Researcher: The target is an ESAT-6-like protein from Mycobacteroides.

Target sequence: MEQDLGAIVKAESDINGRHDELSTLTTRLQNECESVPHSVWQGGARQSFDQAVARLHDEMRKTNQSLAQIAEVMQGNRKHVEEEIANQQQSIGGIAN

Starting binder: PSKEQIREDLEKLKEFGEKYKDGKFTDEDRKELIALLKRLKERYPDARILVILFEVILLFMEAGDDKHPNVVNAAFALIFPILEGMAQ

Structure prediction before any mutation:
């Protein structure tokens, strides 16, 4: 029971960490792409580059949304397990006298 | 790095990208790709966009997260034209 809670907490932490790291990479990518001079790539090659960047940004956003939703589910699972443990402990301890 | 080295790196990444997209990507492929990307980060330290793209792919490979393939595929799709441009 408590070992199951530990596994849930670790899984939640891993998902939240992945979400946070991807969010950081998204910001870094945006900053670096804004600093690329248009004179470096021109014409059709620049249009293709911009489209690939926009697609990647969209997929990063969707993936972060998915990670956040998974983390929310794991948080709910953790809370239910914690409540069951607390109820079991309180039921045992409630036999005073 | 030389243009020949850039072309070699590009060919290796295309092979992994194709296997990943086609669903033929094994655990051994994952370990090999992790090692390759770590080497490439050291080979191209001043190519800041490339380093970020390598880190995006590494994030999912090291975590063993195969539930978000579209972001990995999109990262590969941006890597290829950057390396192609550098090899010209």
């Amino acid at each position: 029971m408590e070992q199951d809670l530990g596994a849930i907490v670790k899984a939640e932490s891993d998902i939240n960490g992945r979400h946070d790291e991807l969010s950081t990479l998204t910001t870094r990518l945006q900053n670096e792409c804004e600093s690329v001079p248009h004179s470096v790539w021109q014409g059709g090659a620049r249009q293709s580059f911009d489209q690939a960047v926009a697609r990647l940004h969209d997929e990063m956003r969707k993936t972060n949304q998915s990670l956040a939703q998974i983390a929310e589910v794991m948080q709910g699972n953790r809370k239910h397990v914690e409540e069951e443990i607390a109820n079991q402990q309180q039921s045992i301890g409630g036999i005073a006298n | 790095p030389s243009k020949e080295q850039i072309r070699e790196d590009l060919e290796k990444l295309k092979e992994f990208g194709e296997k990943y997209k086609d669903g033929k990507f094994t655990d051994e492929d994952r370990k090999e790709l992790i090692a390759l990307l770590k080497r490439l980060k050291e080979r191209y330290p001043d190519a800041r966009i490339l380093v970020i793209l390598f880190e995006v792919i590494l994030l999912f490979m090291e975590a063993g997260d195969d539930k978000h393939p579209n972001v990995v595929n999109a990262a590969f799709a941006l890597i290829f034209p950057i390396l192609e441009g550098m090899a010209q």

Modeller: The structures and binding effects discussed here are all computed predictions, not experimental measurements.

Researcher: What does I52→T do in the binder's helix 3?

Modeller: It is predicted to strengthen binding. Isoleucine lies against the target's R28, L29 and E32. Threonine keeps the L29 contact and hydrogen-bonds to R28 and E32, so its hydroxyl probably suits these charged neighbours better than pure hydrocarbon does. This design becomes the baseline.

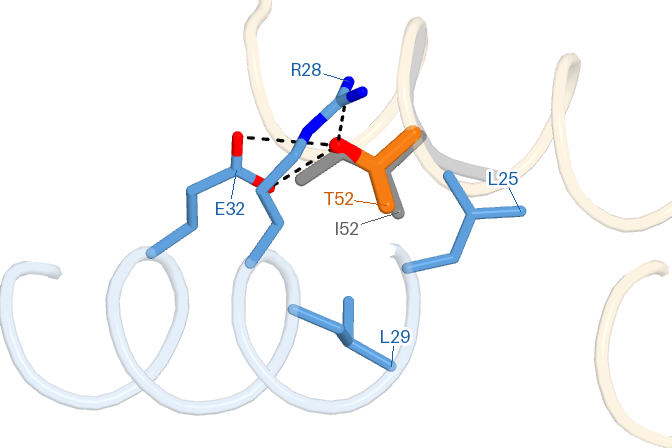
I52→T beside target R28, L29 and E32, with the old side chain gray, the new one orange and target residues blue. The close-ups each come from a single predicted structure, whose polar contacts are dashed; the text counts only contacts that most of the models share.

Researcher: What about V71→L with G85→H, both in helix 4?

Modeller: The pair is superior by the score. Leucine keeps valine's contacts with target E59, M60 and T63 and also reaches L22. Glycine had no stable contact, whereas histidine rests against target W41, although binder I82 loses touch with that tryptophan. Either longer side chain could account for the gain, and both are carried forward.

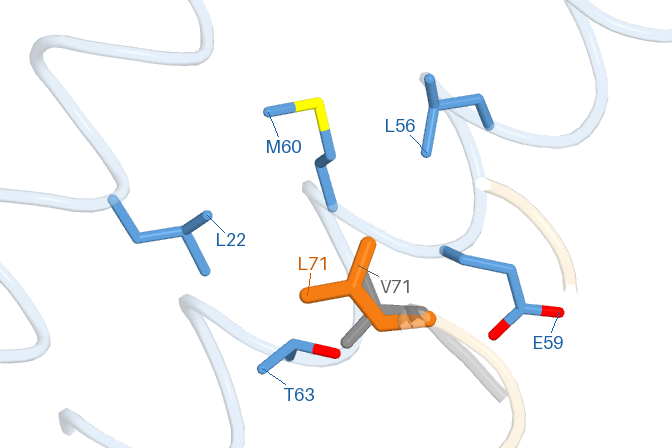
V71→L among target L22, E59, M60 and T63.

Researcher: How does A63→V fare in helix 3?

Modeller: It is predicted to destabilize the complex. Alanine sits against target R18, but the larger valine only grazes it. Binder H85 gains a contact with target V40, yet the design still falls behind. Perhaps a branched side chain fits this spot poorly, so alanine stays.

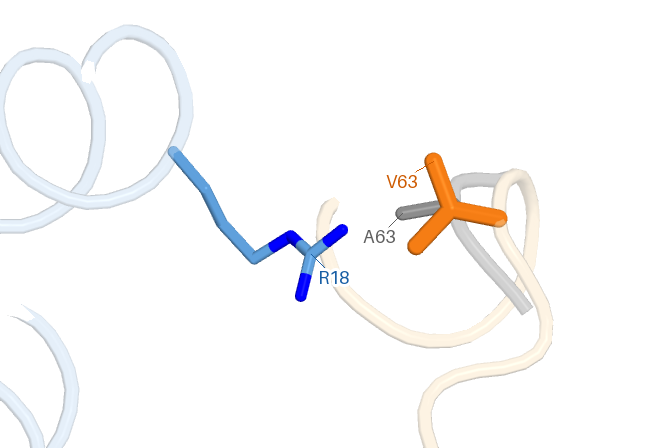
A63→V next to target R18.

Researcher: Suppose we combine L53→A in helix 3, H68→F in the following loop and P81→V in helix 4.

Modeller: Together they are predicted to stabilize the complex. Alanine gives up leucine's contact with target L29. Phenylalanine loses histidine's hydrogen bond to target S66 but lies against T63, S66 and L67. Proline hardly reached target W41, while valine meets W41, S48 and F49. Binder I49, V56 and A74 also gain target F49, M60 and R55, respectively. Broader nonpolar contact may explain the gain, though no single substitution can claim it. All three enter the baseline.

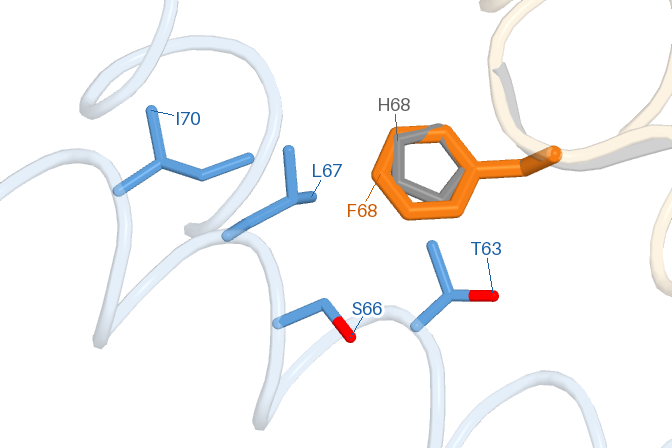
H68→F near target T63, S66 and L67.

Researcher: And R48→K and I49→K in helix 3, along with L71→R?

Modeller: That design is far inferior by the score. No reliable bound arrangement emerges, so there are no new contacts to read. In the baseline, R48 touches target E32, I49 touches E32, C33 and F49, and L71 nestles by L22 and M60. Putting charges at the two hydrophobic positions is a plausible cause, and the baseline stands.

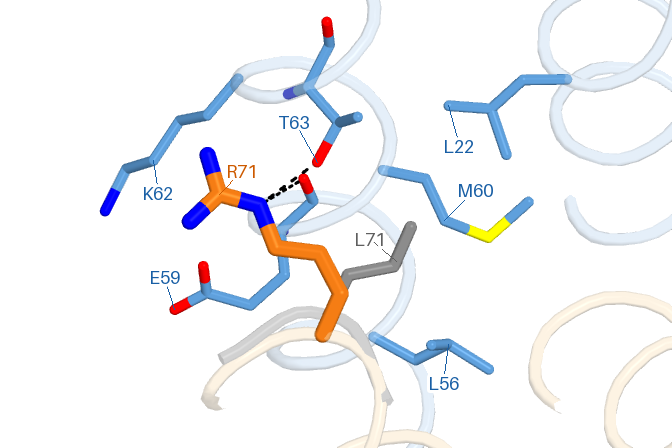
L71→R with target L22, E59, M60 and T63.

Researcher: What happens with I49→Q alone?

Modeller: Predicted binding is essentially unchanged. Glutamine loses the target's C33, still touches E32 and F49, and hydrogen-bonds to the E32 backbone. The loss and gain may cancel, suggesting that this position accepts a neutral polar side chain. Isoleucine remains.

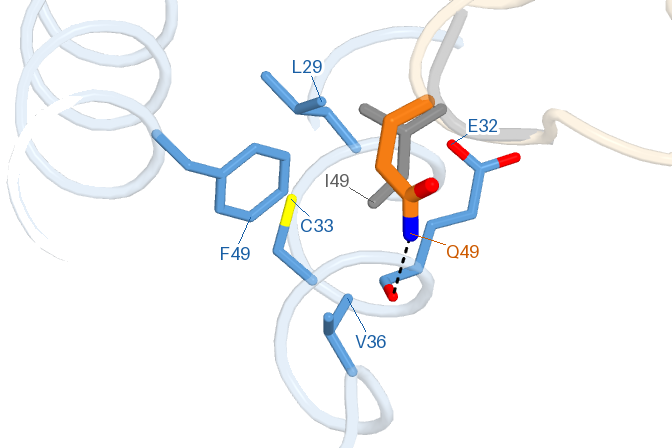
I49→Q beside target E32, C33 and F49.

Researcher: How about L59→M in helix 3 with A74→P in helix 4?

Modeller: They are predicted to weaken binding greatly. Methionine keeps target E21 and L22 but loses R18, while proline keeps R55 and L56 but loses E59. Binder A75 picks up target L56, but binder F60 comes away from R18, L22 and T63. Proline lacks the backbone NH that a helix uses for hydrogen bonding and may distort it, though methionine could contribute too. Neither is kept.

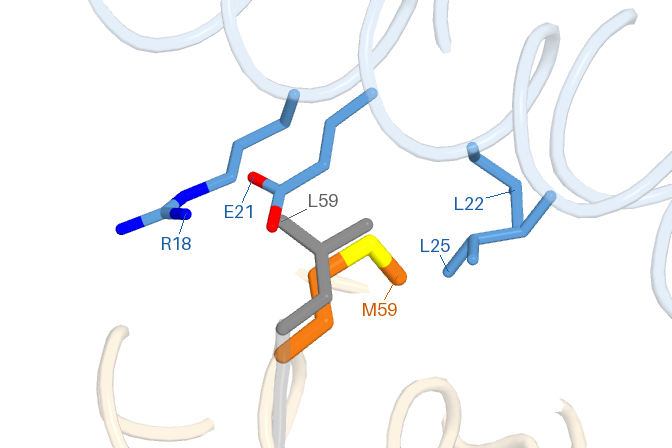
L59→M near target R18, E21 and L22.

Researcher: What does A74→D do by itself?

Modeller: It comes out about level by the score. Aspartate retains alanine's contacts with target R55 and L56, but puts a negative charge close to E59. Binder A75 gains target L56. That contact or the nearby positive R55 might offset the repulsion. The baseline keeps alanine.

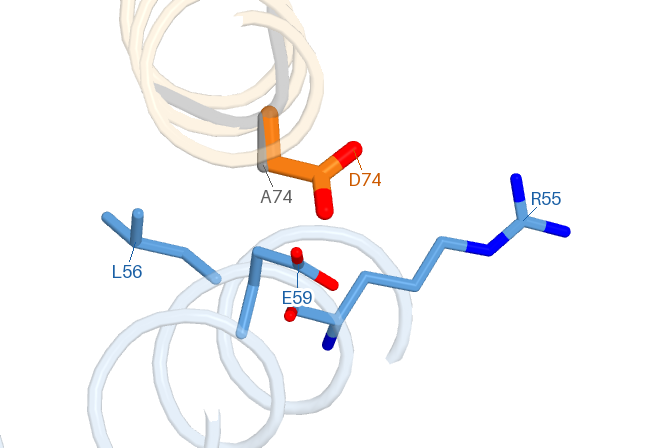
A74→D among target R55, L56 and E59.

Researcher: And F68→H together with A74→S?

Modeller: The predicted stability of the complex hardly changes. Histidine touches only target T63, giving up phenylalanine's contacts with S66 and L67. Serine preserves alanine's contacts and adds a hydrogen bond to target R55. The effects may balance, or both may be small. Neither is adopted.

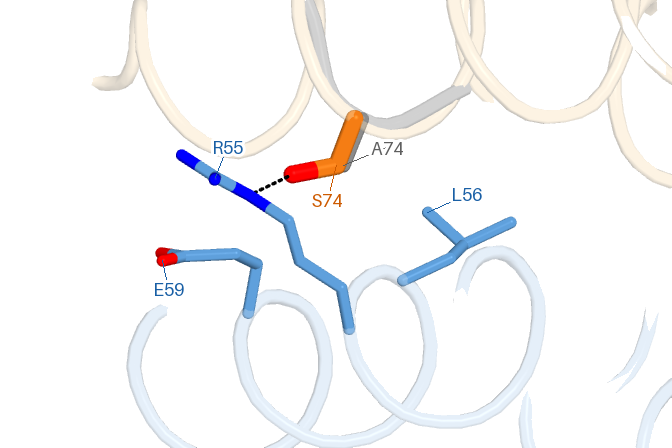
A74→S beside target R55, L56 and E59.

Researcher: What comes of F60→Y in helix 3 with A74→E?

Modeller: This combination is predicted to weaken binding. Tyrosine holds on to target R18 and L22 but loses T63. Glutamate touches the same residues as alanine, and binder A75 gains target L56. Since aspartate was tolerated at 74, tyrosine's added hydroxyl is a suspect, but the longer glutamate near target E59 cannot be excluded. The baseline is unchanged.

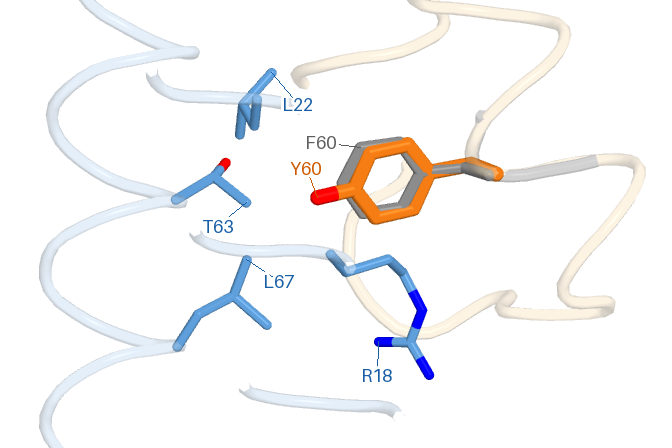
F60→Y with target R18, L22 and T63.

Researcher: Take I49→F with V56→W, both in helix 3.

Modeller: They are far inferior by the score, with no dependable placement of the binder on the target. In the baseline, I49 sits by target E32, C33 and F49, and V56 fits against L25 and M60. The aromatic rings may simply be too bulky for those spaces. Both are dropped.

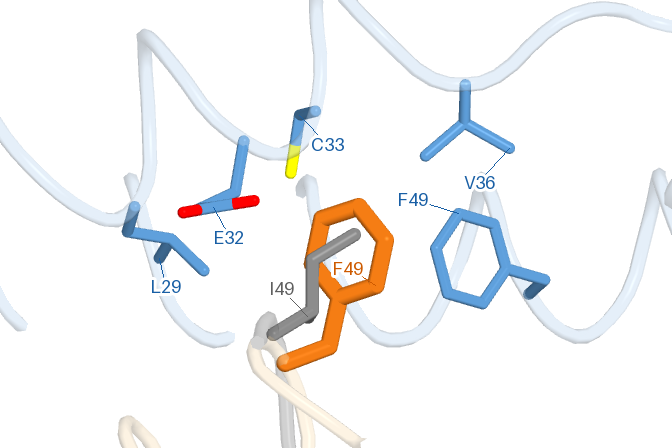
I49→F near target E32, C33 and F49.

Researcher: What is the effect of L71→M?

Modeller: By the score, it roughly ties the baseline. Methionine reaches the same target residues as leucine, L22, E59, M60 and T63, and binder A75 gains L56. A flexible hydrophobic chain of similar size seems to do the same job. Leucine stays.

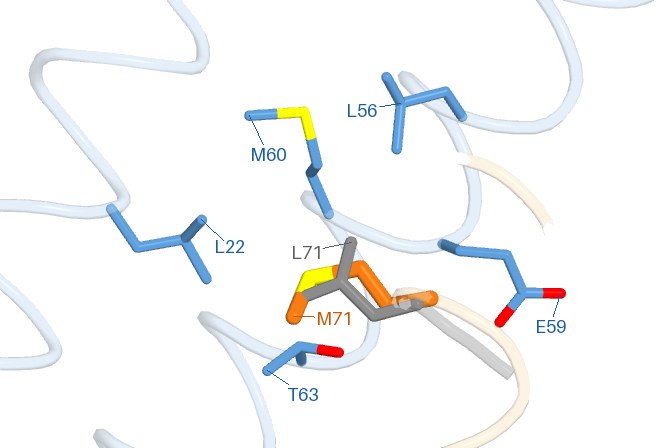
L71→M among target L22, E59, M60 and T63.

Researcher: How do F68→T and H85→I fare together?

Modeller: They are predicted to destabilize the complex severely. Threonine only brushes target T63 and leaves S66 and L67. In the baseline, H85 touches target W41 and hydrogen-bonds to the V40 backbone. Isoleucine touches W41 and A45 but cannot make that bond. Binder D65, N70 and L71 also lose contacts with target R18, E59 and L22, respectively. Both ends of the interface seem disturbed, and neither substitution is kept.

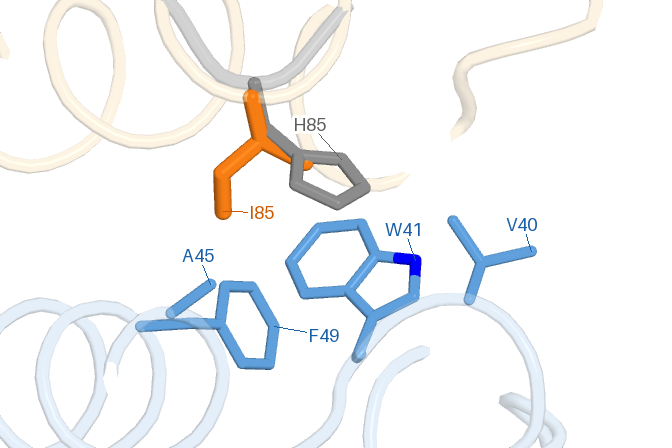
H85→I beside target V40, W41 and A45.

Researcher: What about L59→Q with H85→L?

Modeller: Binding is predicted to weaken sharply. Glutamine trades leucine's packing against target R18, E21 and L22 for a hydrogen bond to the R18 backbone. Leucine at 85 meets target W41 and A45 but forfeits the V40 bond. Binder T52 gains target L25 but loses its bond to E32, while V56 loses L25 and F60 loses L22. Helix 3 appears less well seated, though either substitution could drive the decline. The baseline holds.

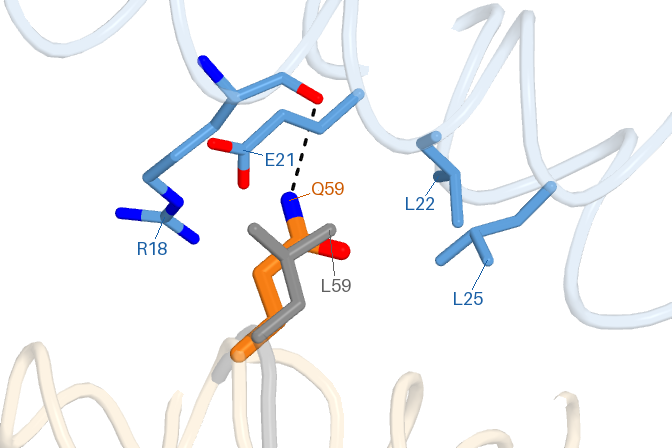
L59→Q near target R18, E21 and L22.

Researcher: And N73→Q with L78→F, both in helix 4?

Modeller: The pair makes no real difference by the score. Position 73 only skims target R55 either way. Phenylalanine keeps leucine's contacts with target F49, A52 and V53 and adds L29 and L56. Binder I49 gains target V36, V81 exchanges F49 for A52, and N70 loses E59. The ring seems to fit, but the wider contact brings no evident advantage, so neither is carried forward.

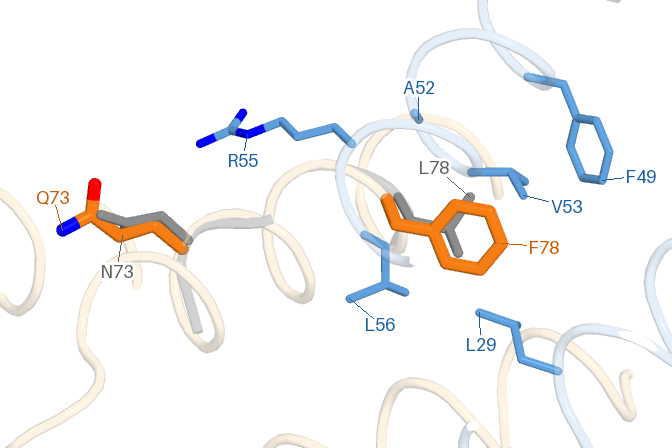
L78→F and N73→Q with target L29, F49, A52, V53, R55 and L56.

Researcher: What does H85→I do on its own?

Modeller: It is far inferior by the score. Isoleucine again touches target W41 and A45 without the bond to the V40 backbone. Binder V81 loses target W41 and N70 loses E59, although T52 gains L25. This substitution alone is enough for a large drop, suggesting that histidine's hydrogen bond or flat ring offers something an aliphatic chain cannot. Histidine stays.

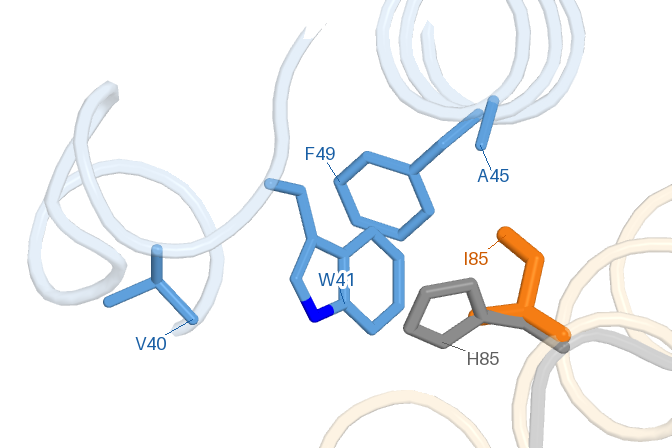
H85→I with target V40, W41 and A45.

Researcher: How does E55→I turn out in helix 3?

Modeller: It is predicted to destabilize the complex greatly, leaving no trustworthy bound structure. Glutamate lies against target L25 and forms a salt bridge with R28. Isoleucine could offer nonpolar contact but cannot pair with arginine's charge, so the salt bridge probably matters. Glutamate is retained.

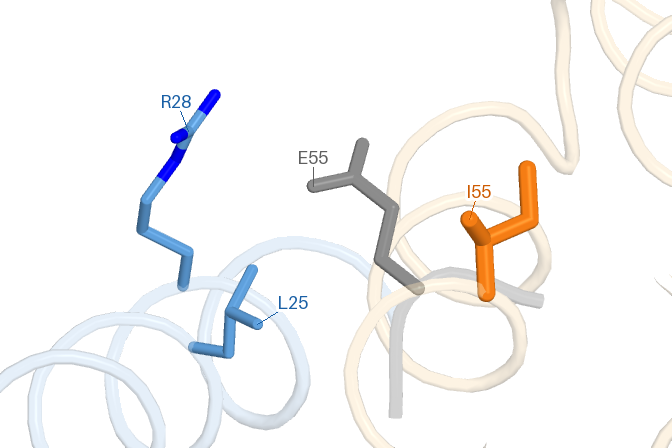
E55→I beside target L25 and R28.

Researcher: What about L59→H with V81→R?

Modeller: Predicted binding is much weaker. Histidine touches and hydrogen-bonds to target R18 and E21 but loses L22. Arginine hydrogen-bonds to target S48 but abandons valine's packing there and against W41 and F49. The new bonds apparently fail to repay the lost hydrophobic contact, and neither substitution is kept.

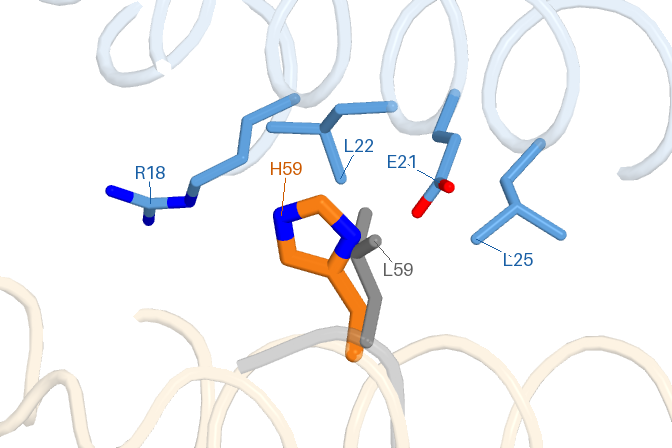
L59→H near target R18, E21 and L22.

Researcher: Which design is best overall?

Modeller: The one carrying I52→T, L53→A, H68→F, V71→L, P81→V and G85→H. It is far superior to the start by the score, and its interface is predicted with confidence.

Final binder: PSKEQIREDLEKLKEFGEKYKDGKFTDEDRKELIALLKRLKERYPDARILVTAFEVILLFMEAGDDKFPNLVNAAFALIFVILEHMAQ

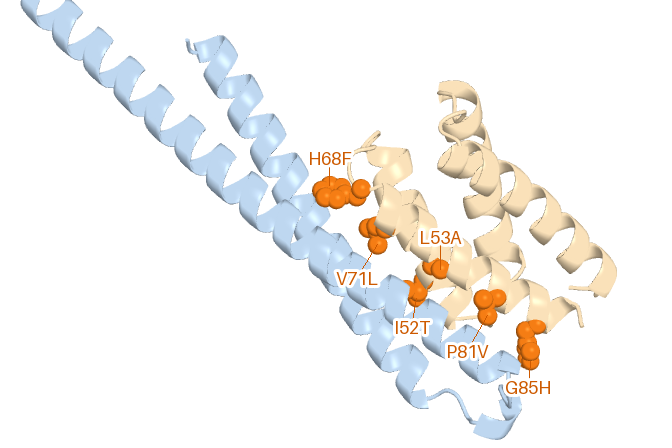
The final complex, with the target pale blue, the binder pale orange and side chains that differ from the start as orange spheres.

Researcher: So what does this target want from a binder?

Modeller: The predictions favor hydrophobic packing from helices 3 and 4, supported by well-placed polar groups. Single substitutions give the clearest evidence: threonine at binder 52 to hydrogen-bond with target R28 and E32, glutamate at 55 to pair with R28, and histidine at 85 by V40 and W41. Alanine is preferred to valine at 63, and leucine or methionine suits 71, by target L22 and M60.

Combined substitutions suggest, less firmly, keeping binder V56 against target L25 and M60, L59 and F60 against R18 and L22, and V81 against W41 and F49. There is latitude for glutamine at binder 49, small polar residues at 74, histidine or phenylalanine at 68, and leucine or phenylalanine at 78.

The predictions argue against aliphatic replacements for binder E55 or H85. Judging from combinations, they also disfavor proline at 74, bulky rings at both 49 and 56, and charged or polar groups that displace hydrophobic packing at 59, 71 or 81.